# Fitting a minibinder to a LysR family regulator

The surface in question is a β-strand with an open edge, flanked by a helix that offers hydrophobic side chains and arginines, with a polar patch near the strand's end. It belongs to a LysR family transcriptional regulator from Corynebacterium. A 76-residue minibinder covers it, pairing its first strand with that edge and laying its helix against the target's.

Target sequence: MDSRQLHHFRTIVDHGSFTQAAETLRLTQPSLSLTVRRLEEDLNVKLLSRGRSGVKTTEAGEFLYGVATSIDTLLTTATTRLAEIAAGNAGSVTLCSAPEFNWLFMPTVLRRMRERAPQVNVSLSDVEPTETLKRVLEGTVGIGIIPSTNPQRFQHIYGEQLTINRAADMEFLVALPQRLSHLPDPVRLSALTAETWLLPQRWTELSGLPELLDQLWATAPECKPATVQEVSTLQTGLPLVAGDYGISLMPHTAQALGQRGVHFRRIEEHLPSMQALLIHRADRALTPAAQTLLDVLLDTSSELPPTS

Starting binder: MIIYTFEFSTPAGRRFAKELVKFLIEDARELQREKNRELRKSGYEYELSTKVRKKKVGGRPAIELEVTLRLRKRKS

The two are predicted to dock like this:
Amino acid sequence: MDSRQLHHFRTIVDHGSFTQAAETLRLTQPSLSLTVRRLEEDLNVKLLSRGRSGVKTTEAGEFLYGVATSIDTLLTTATTRLAEIAAGNAGSVTLCSAPEFNWLFMPTVLRRMRERAPQVNVSLSDVEPTETLKRVLEGTVGIGIIPSTNPQRFQHIYGEQLTINRAADMEFLVALPQRLSHLPDPVRLSALTAETWLLPQRWTELSGLPELLDQLWATAPECKPATVQEVSTLQTGLPLVAGDYGISLMPHTAQALGQRGVHFRRIEEHLPSMQALLIHRADRALTPAAQTLLDVLLDTSSELPPTS
Amino acid sequence: MIIYTFEFSTPAGRRFAKELVKFLIEDARELQREKNRELRKSGYEYELSTKVRKKKVGGRPAIELEVTLRLRKRKS
Repeated sequence: MDSRQLHHFRTIVDHGSFTQAAETLRLTQPSLSLTVRRLEEDLNVKLLSRGRSGVKTTEAGEFLYGVATSIDTLLTTATTRLAEIAAGNAGSVTLCSAPEFNWLFMPTVLRRMRERAPQVNVSLSDVEPTETLKRVLEGTVGIGIIPSTNPQRFQHIYGEQLTINRAADMEFLVALPQRLSHLPDPVRLSALTAETWLLPQRWTELSGLPELLDQLWATAPECKPATVQEVSTLQTGLPLVAGDYGISLMPHTAQALGQRGVHFRRIEEHLPSMQALLIHRADRALTPAAQTLLDVLLDTSSELPPTS
Repeated sequence: MIIYTFEFSTPAGRRFAKELVKFLIEDARELQREKNRELRKSGYEYELSTKVRKKKVGGRPAIELEVTLRLRKRKS
């Protein structure tokens, strides 16, 4: 197993088609098919299945796809770094951040990056917080922004591996369907217990809204709803609120997602804010491009008013 | 030349990526106008080129914006 075979395998999965992958790789389809078959033989596992609807990964194939993607990212990072060294001042930087953080200050950040470092290419990757943490810890990206409802616990666990800065405080709001748009602002959560609450999945190794609500409900059980339905992300919850599938609690920055038919309300009960944490590895220097982005992020975040 | 890449995982993320692209294009137009005001009598001007491409990064959809300002001699 080598990086060439993994790149070929990844390319097939990306296209869902041997023919399209072969065109991209400038190979014949039979040659590419043979490469994958030899990879499967060497690993003694099936990675792909073929059906009427095209090419699909097996469970093993899905795992190997994740590995192959990580290897391609590391090789791209290395190539970019070497090109920076050869060019003397060219660079690229990637920021991993969820979309609701992007609207908070990203237009200002991108404009300031152009002003301060006009030769630096900027990539913004919209990934889940757990994946952001993983990529920063592995060093495949230099800088990440993640949410936390318990930043002190996060600092305790990761403070030796990561430099952690507060980028913003985000207040929680209630997202309501049109049917409930007559409710006052602020609204009491105890008045919404008959509604279905749409909550995001719990994050591995991160504290989010579900953990905060566990604490609220332990001390104020009258606020606990009869029905909770899990959604994969906050962004997927908003269309469900608009469709009157339930209500949701969201950081105030979710208003920038612009979902039609959703009405936001402040919450009368006290909830701690969700913090946006700016993270990078403590044990290594950032590239000049990444350091500039970090400085711009910190400067921009310091201009935001505190929520408390 | 500056390249921006916006990887997204949801329809809401795609919409935000498209709005950032629009913002960056307008920011580039403002920069072009500012620089051309400085060049008013020089016989030269900056030409703005923007290219938007769809791509995949690690199996995830992305939008790439390429912005180039190139100095050109004005037509007489």

Nothing here is measured in a lab: structures and outcomes alike are computed predictions. Each round mutates the parent, meaning the best design so far. Residues mentioned with numbers up to 76 are the binder's, and all higher numbers are the target's.

## Round 1: M1S/F6L/T10D

Met1 grazes the target's Pro118 and Asn121, strand residue Phe6 rests on Leu110 and Leu124, and loop residue Thr10 brushes Thr233, Gln235 and Thr236. With M1S/F6L/T10D, the design is predicted to bind more tightly, and it becomes the parent.

Ser1 stays peripheral and Leu6 keeps Leu124. Asp10 hydrogen-bonds to Gln235, despite lying near the like-charged Asp126, which gains a hydrogen bond from Ser9 and a salt bridge from Arg60. This polar network may explain the gain, though no mutation is tested alone.

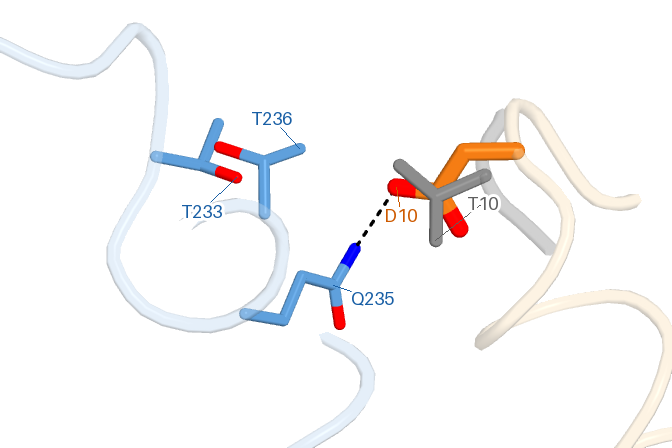
T10D beside the target's Thr233, Gln235 and Thr236, with the old side chain gray, the new one orange and target residues blue. Here and below, any dashes link polar atoms that lie close in one sampled model; some don't hold up in repeat predictions, and the text doesn't count them.

## Round 2: Y4H/E7L/F8L

Glu7 pairs its backbone with the target's Leu124 and hydrogen-bonds to Ser125. Tyr4 skims Leu110, Arg114 and Val122, and Phe8 skims Asp126. There is reason to expect that Y4H/E7L/F8L makes binding much weaker.

No reliable pose emerges. Leucine's side chain cannot hydrogen-bond, so losing the link to Ser125 may contribute.

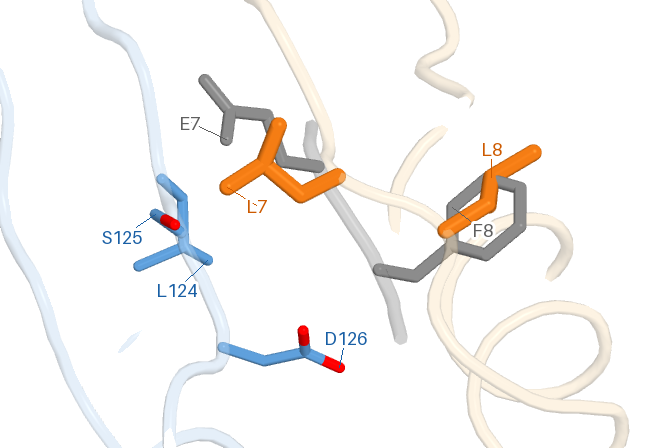
E7L and F8L, laid onto the parent's pose, with target residues Leu124, Ser125 and Asp126.

## Round 3: L20V/F23P/R60T

On the binder's helix, Leu20 covers Pro107 and Leu110, and Phe23 also meets Pro107. Arg60, on the third strand, pairs with Asp126. Following L20V/F23P/R60T, the modelled complex is far less stable.

The binder cannot be placed with confidence. Proline tends to break helices and is a natural suspect, but the variant also shortens a packing side chain and removes a charge.

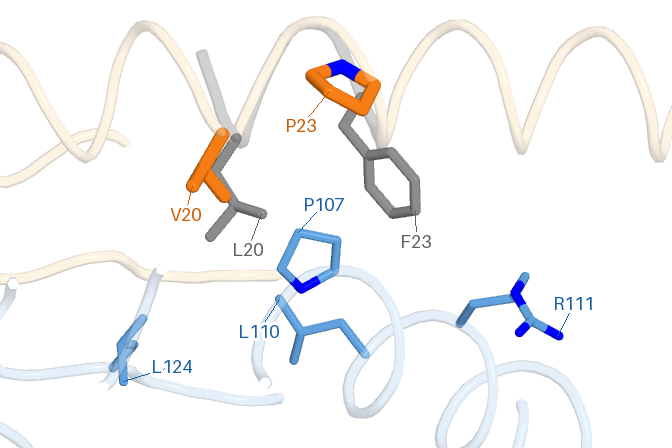
L20V and F23P, laid onto the parent's pose, with target residues Pro107, Leu110, Arg111 and Leu124.

## Round 4: I2T/Y4F

Early in the binder's first strand, Ile2 lies against Arg114 and Pro118, while Tyr4 makes only glancing contact. For the I2T/Y4F variant, predicted affinity declines.

Thr2 hydrogen-bonds to the Pro118 backbone, and Phe4 settles on Leu110 and Arg114. However, the Ser9–Asp126 and Asp10–Gln235 hydrogen bonds disappear, and Asp27 approaches the like-charged Glu115. These costs elsewhere may outweigh the local gains.

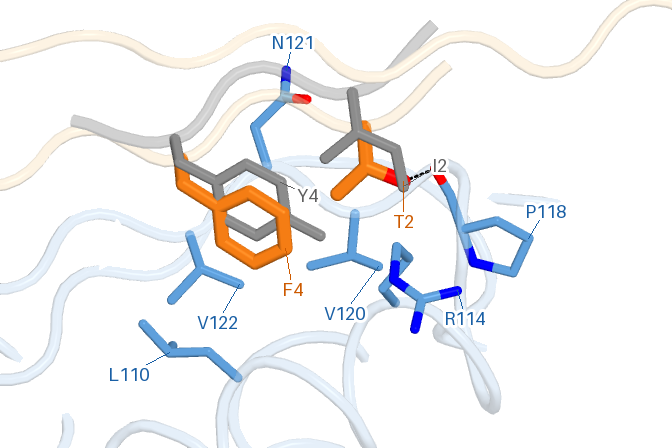
I2T and Y4F with target residues including Leu110, Arg114 and Pro118.

## Round 5: I2T/E7F

Threonine again replaces Ile2 beside Pro118, and Glu7, the partner of Ser125, becomes aromatic. The computed verdict on I2T/E7F is strongly detrimental.

There is no dependable pose to inspect. A large nonpolar ring is plausibly a poor match for the serine hydroxyl, although I2T may share the blame.

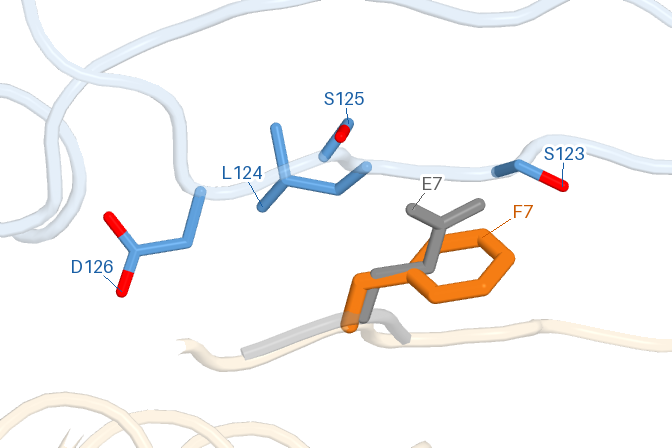
E7F beside the target's Ser123 through Asp126.

## Round 6: E7D/F16G/L31H

Glu7 contacts Leu124 and Ser125, while on the binder's helix Phe16 nestles against Asn102 and Trp103, and Leu31 against Arg114. According to the structural model, E7D/F16G/L31H decreases binding.

Asp7 keeps the Ser125 bond and adds backbone pairing with Asp126, His31 hydrogen-bonds to Arg114, and Phe8 closes onto Leu124 and Asp126. Gly16 makes no lasting contact, so the missing ring, or glycine's weak preference for helices, is the likeliest cost.

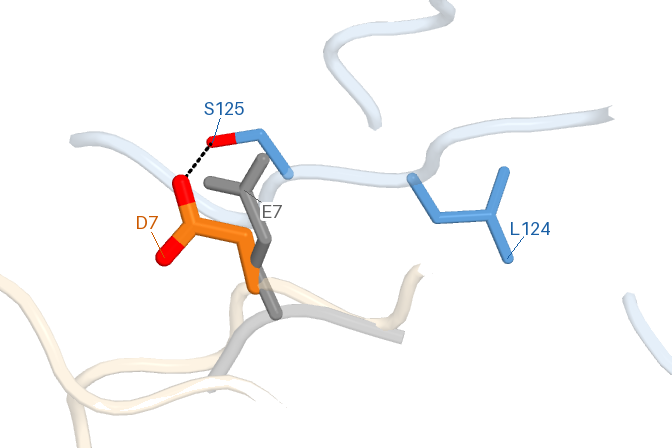
E7D beside the target's Leu124 and Ser125.

## Round 7: Y4F/F16Y/E19V

Tyr4, lightly touching the target, loses a hydroxyl, and Phe16, against Asn102 and Trp103, gains one. Glu19, a helix residue without a regular partner, becomes valine. The Y4F/F16Y/E19V design is predicted to bind far more loosely than the parent.

Its placement is uncertain. The added hydroxyl might fit poorly near Trp103, or β-branched valine might strain the helix.

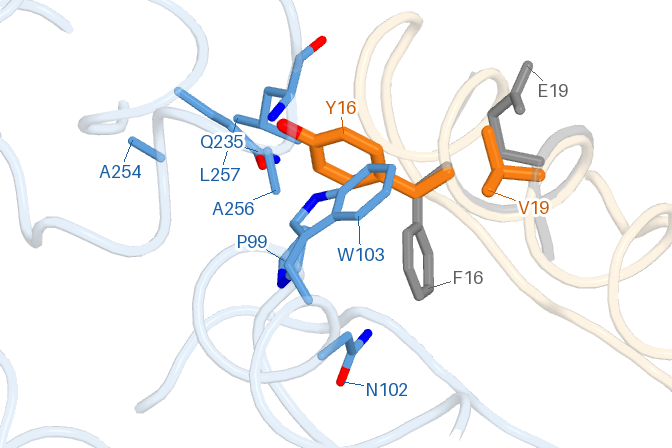
F16Y and E19V, laid onto the parent's pose, with target residues including Asn102, Trp103 and Leu257.

## Round 8: Y4N/E7Q

Both positions lie on the pairing strand, Tyr4 near Leu110 and Glu7 against Ser125. Y4N/E7Q is expected to make binding much weaker.

No trustworthy complex results. Glutamine can still hydrogen-bond, so the cause may be the lost charge, or asparagine being a poorer strand former than tyrosine.

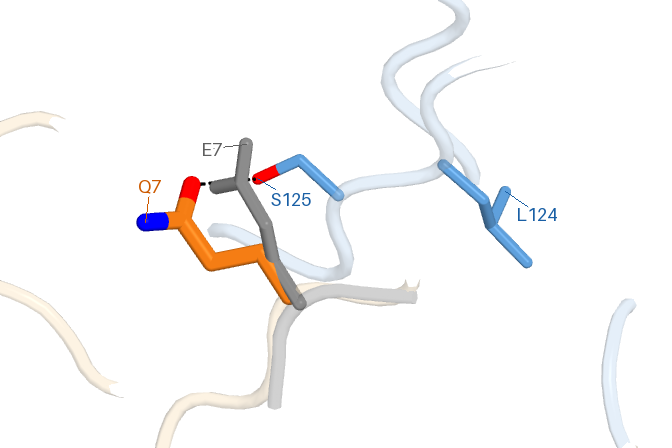
E7Q with the target's Leu124 and Ser125.

## Round 9: I2N/I3N/F16L

Ile2 meets Arg114 and Pro118, Ile3 lies on Asn121 and pairs its backbone with Val122, and Phe16 meets Asn102 and Trp103. Following I2N/I3N/F16L, the predicted complex is much less stable.

The pose is unresolved. Trading strand-favoring isoleucines for asparagines probably undermines both packing and pairing, and leucine may not fill the space left by the ring.

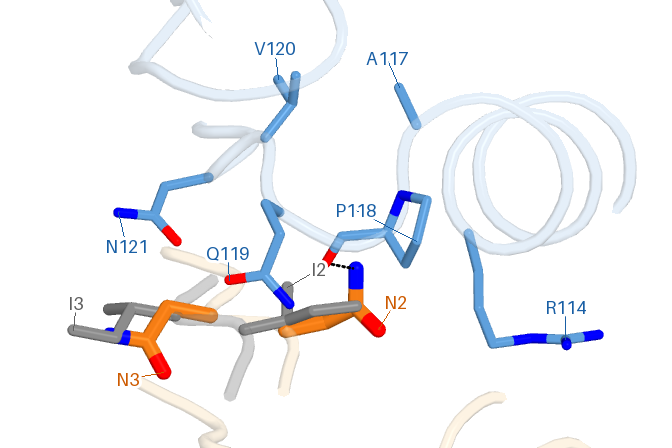
I2N and I3N with target residues including Arg114, Pro118 and Asn121.

## Round 10: I2Y/R15V/R60T

Ile2 sits on Arg114 and Pro118, helix residue Arg15 just reaches Leu257 and Gln259, and Arg60 bridges to Asp126. For I2Y/R15V/R60T, computed affinity declines sharply.

The binder shifts. Tyr2 retains only Arg114, Val15 and Thr60 find no steady partners, and the hydrogen bonds from Ser9 to Asp126 and Asp10 to Gln235 vanish. Extra bulk at one end and a lost charge at the other could each dislodge it.

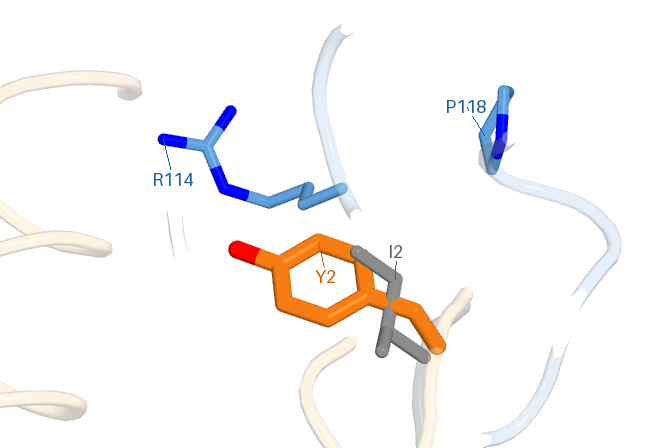
I2Y, with the parent laid onto the new pose, beside the target's Arg114 and Pro118.

## Round 11: I2V/E7D/L20E

Ile2, by Pro118, and Glu7, by Ser125, are shortened, while Leu20, over Pro107 and Leu110, becomes acidic. The prediction rates I2V/E7D/L20E as highly detrimental.

No convincing pose appears. Since Asp7 keeps its contacts in round 6 and I2V is conservative, suspicion falls on burying a charge in a hydrophobic patch.

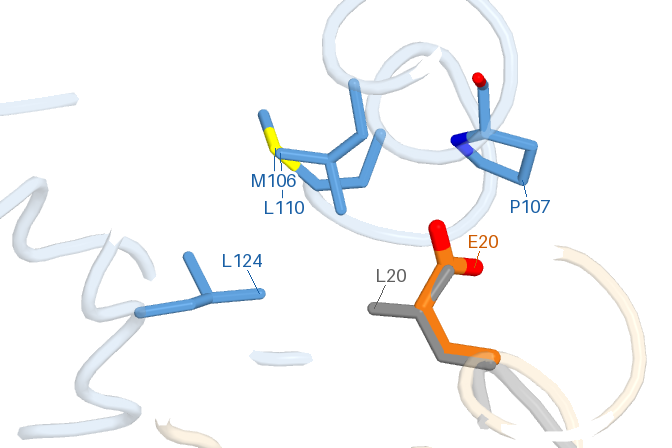
L20E, laid onto the parent's pose, with the target's Met106, Pro107, Leu110 and Leu124.

## Round 12: G13F/E19Q/D27E

Along the binder's helix, Gly13 sits just within reach of Asp126, Glu19 has no consistent contact, and Asp27 forms a salt bridge with Arg114. According to the model, G13F/E19Q/D27E greatly decreases binding.

The binder's position is again unclear. There may be no room for a ring at position 13, and a longer acid at 27 could misalign the salt bridge.

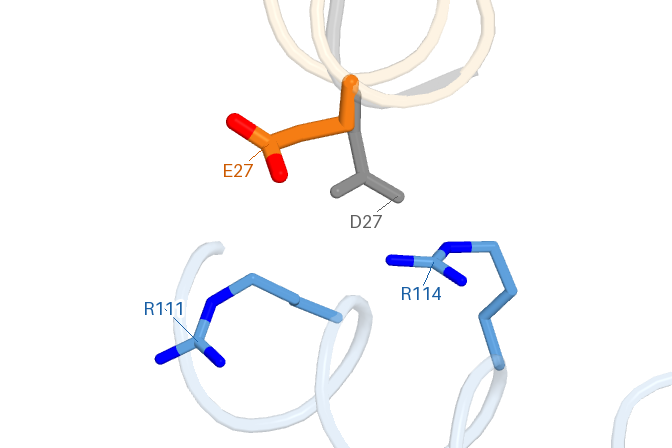
D27E, laid onto the parent's pose, with the target's Arg111 and Arg114.

## Round 13: F8Y/A12G

Loop residue Phe8 brushes Asp126, and Ala12, early in the helix, presses on Gln235. The F8Y/A12G design is predicted to bind far more tightly, and it becomes the parent.

Tyr8 still only brushes Asp126, Gly12 eases away from Gln235, and Asp10 gains a hydrogen bond to Thr233. Removing a methyl group may let the loop seat better, but these small contact changes do not fully explain so large a gain, and either mutation could be responsible.

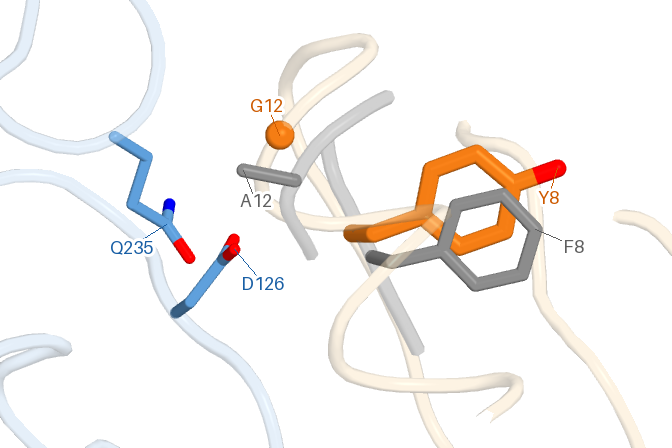
A12G and F8Y with the target's Asp126 and Gln235.

## Round 14: S9L/L20I

Ser9 hydrogen-bonds to Asp126 through backbone and side chain, and Leu20 spans Pro107 and Leu110. There is reason to expect much weaker binding from S9L/L20I.

Leu9 leans on Glu128 instead, Ile20 keeps only Pro107, and Ile2 leaves Arg114. Glu7 gains backbone pairing with Asp126, apparently too little to offset the lost polar anchor and thinner packing.

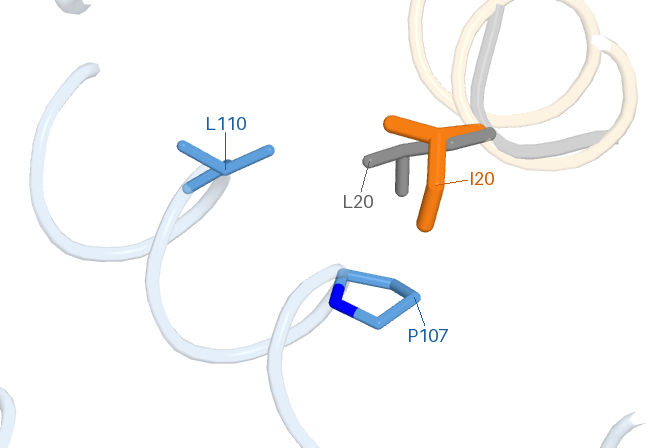
L20I, with the parent laid onto the new pose, beside the target's Pro107 and Leu110.

## Round 15: S1V/F23I/R60L

Ser1 grazes Pro118 and Asn121, Phe23 rests on Pro107, and in this parent Arg60 lies near the like-charged Arg135. Following S1V/F23I/R60L, the computed complex is far less stable.

Val1 stays marginal, Ile23 still meets Pro107, and Leu60 skims Val127. Glu7 and Ser9 add bonds to the Asp126 backbone, but the Asp27–Arg114 salt bridge breaks. Perhaps the smaller, branched residue at 23 changes how the helix sits.

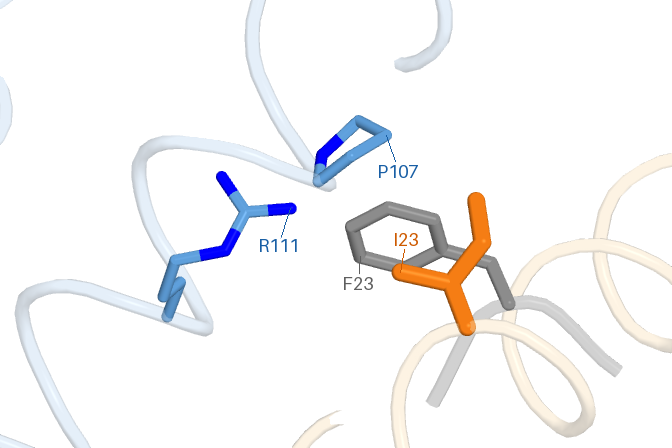
F23I with the target's Pro107 and Arg111.

## Round 16: E7Q/F23V/D27S

Glu7 bonds to Ser125, Phe23 covers Pro107, and Asp27 touches Arg111 while bridging to Arg114. For E7Q/F23V/D27S, predicted affinity declines steeply.

No pose is reliable. Valine offers less packing surface and serine cannot form a salt bridge, so the helix may lose its grip. E7Q could contribute too.

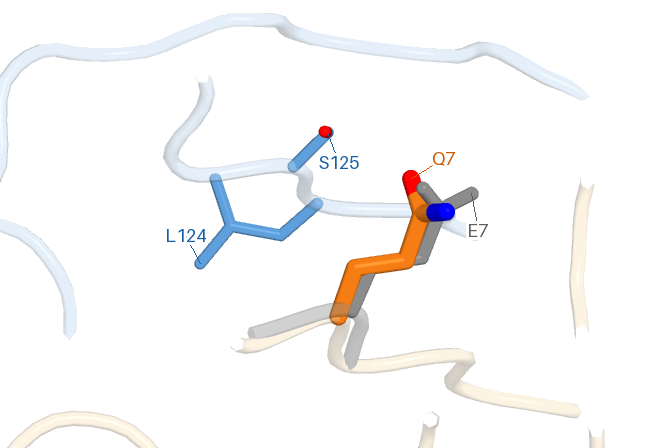
E7Q, laid onto the parent's pose, with the target's Leu124 and Ser125.

## The final design: M1S/F6L/F8Y/T10D/A12G

The best design comes from round 13 and also carries the mutations of round 1. It is predicted to bind far better than the start.

Final binder: SIIYTLEYSDPGGRRFAKELVKFLIEDARELQREKNRELRKSGYEYELSTKVRKKKVGGRPAIELEVTLRLRKRKS

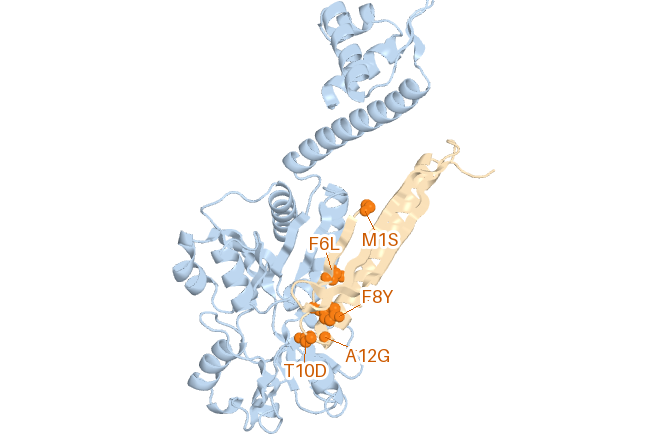
The final complex, with the target pale blue, the binder pale orange and side chains that differ from the start as orange spheres.

## What this target wants

The predictions favor a binder strand whose Ile3, Thr5 and Glu7 pair with the backbone of the target's Val122 and Leu124. Hydrophobic side chains suit positions 2, 3 and 6, and a hydrogen-bonding acid at 7 suits Ser125.

In the loop, they favor small polar residues: Ser9 for the target's Asp126, and Asp10 for Thr233 or Gln235. Tyr8 and Gly12 are favored as a pair.

On the helix, they favor Phe16 against Asn102 and Trp103, with Leu20, Phe23 and Leu24 covering Pro107 and Leu110. Asp27 supplies the charge that complements Arg114, while Leu31 packs alongside.

Because every variant combines mutations, the warnings are inferences. The predictions argue against asparagines in the pairing strand, nonpolar residues at 7 or 9, bulk at 13, charge at 20, and proline or β-branched residues at 20 and 23. Every variant replacing Ile2, Phe16 or Arg60 also fares worse, although Arg60's contacts in the final design do not explain why it should matter.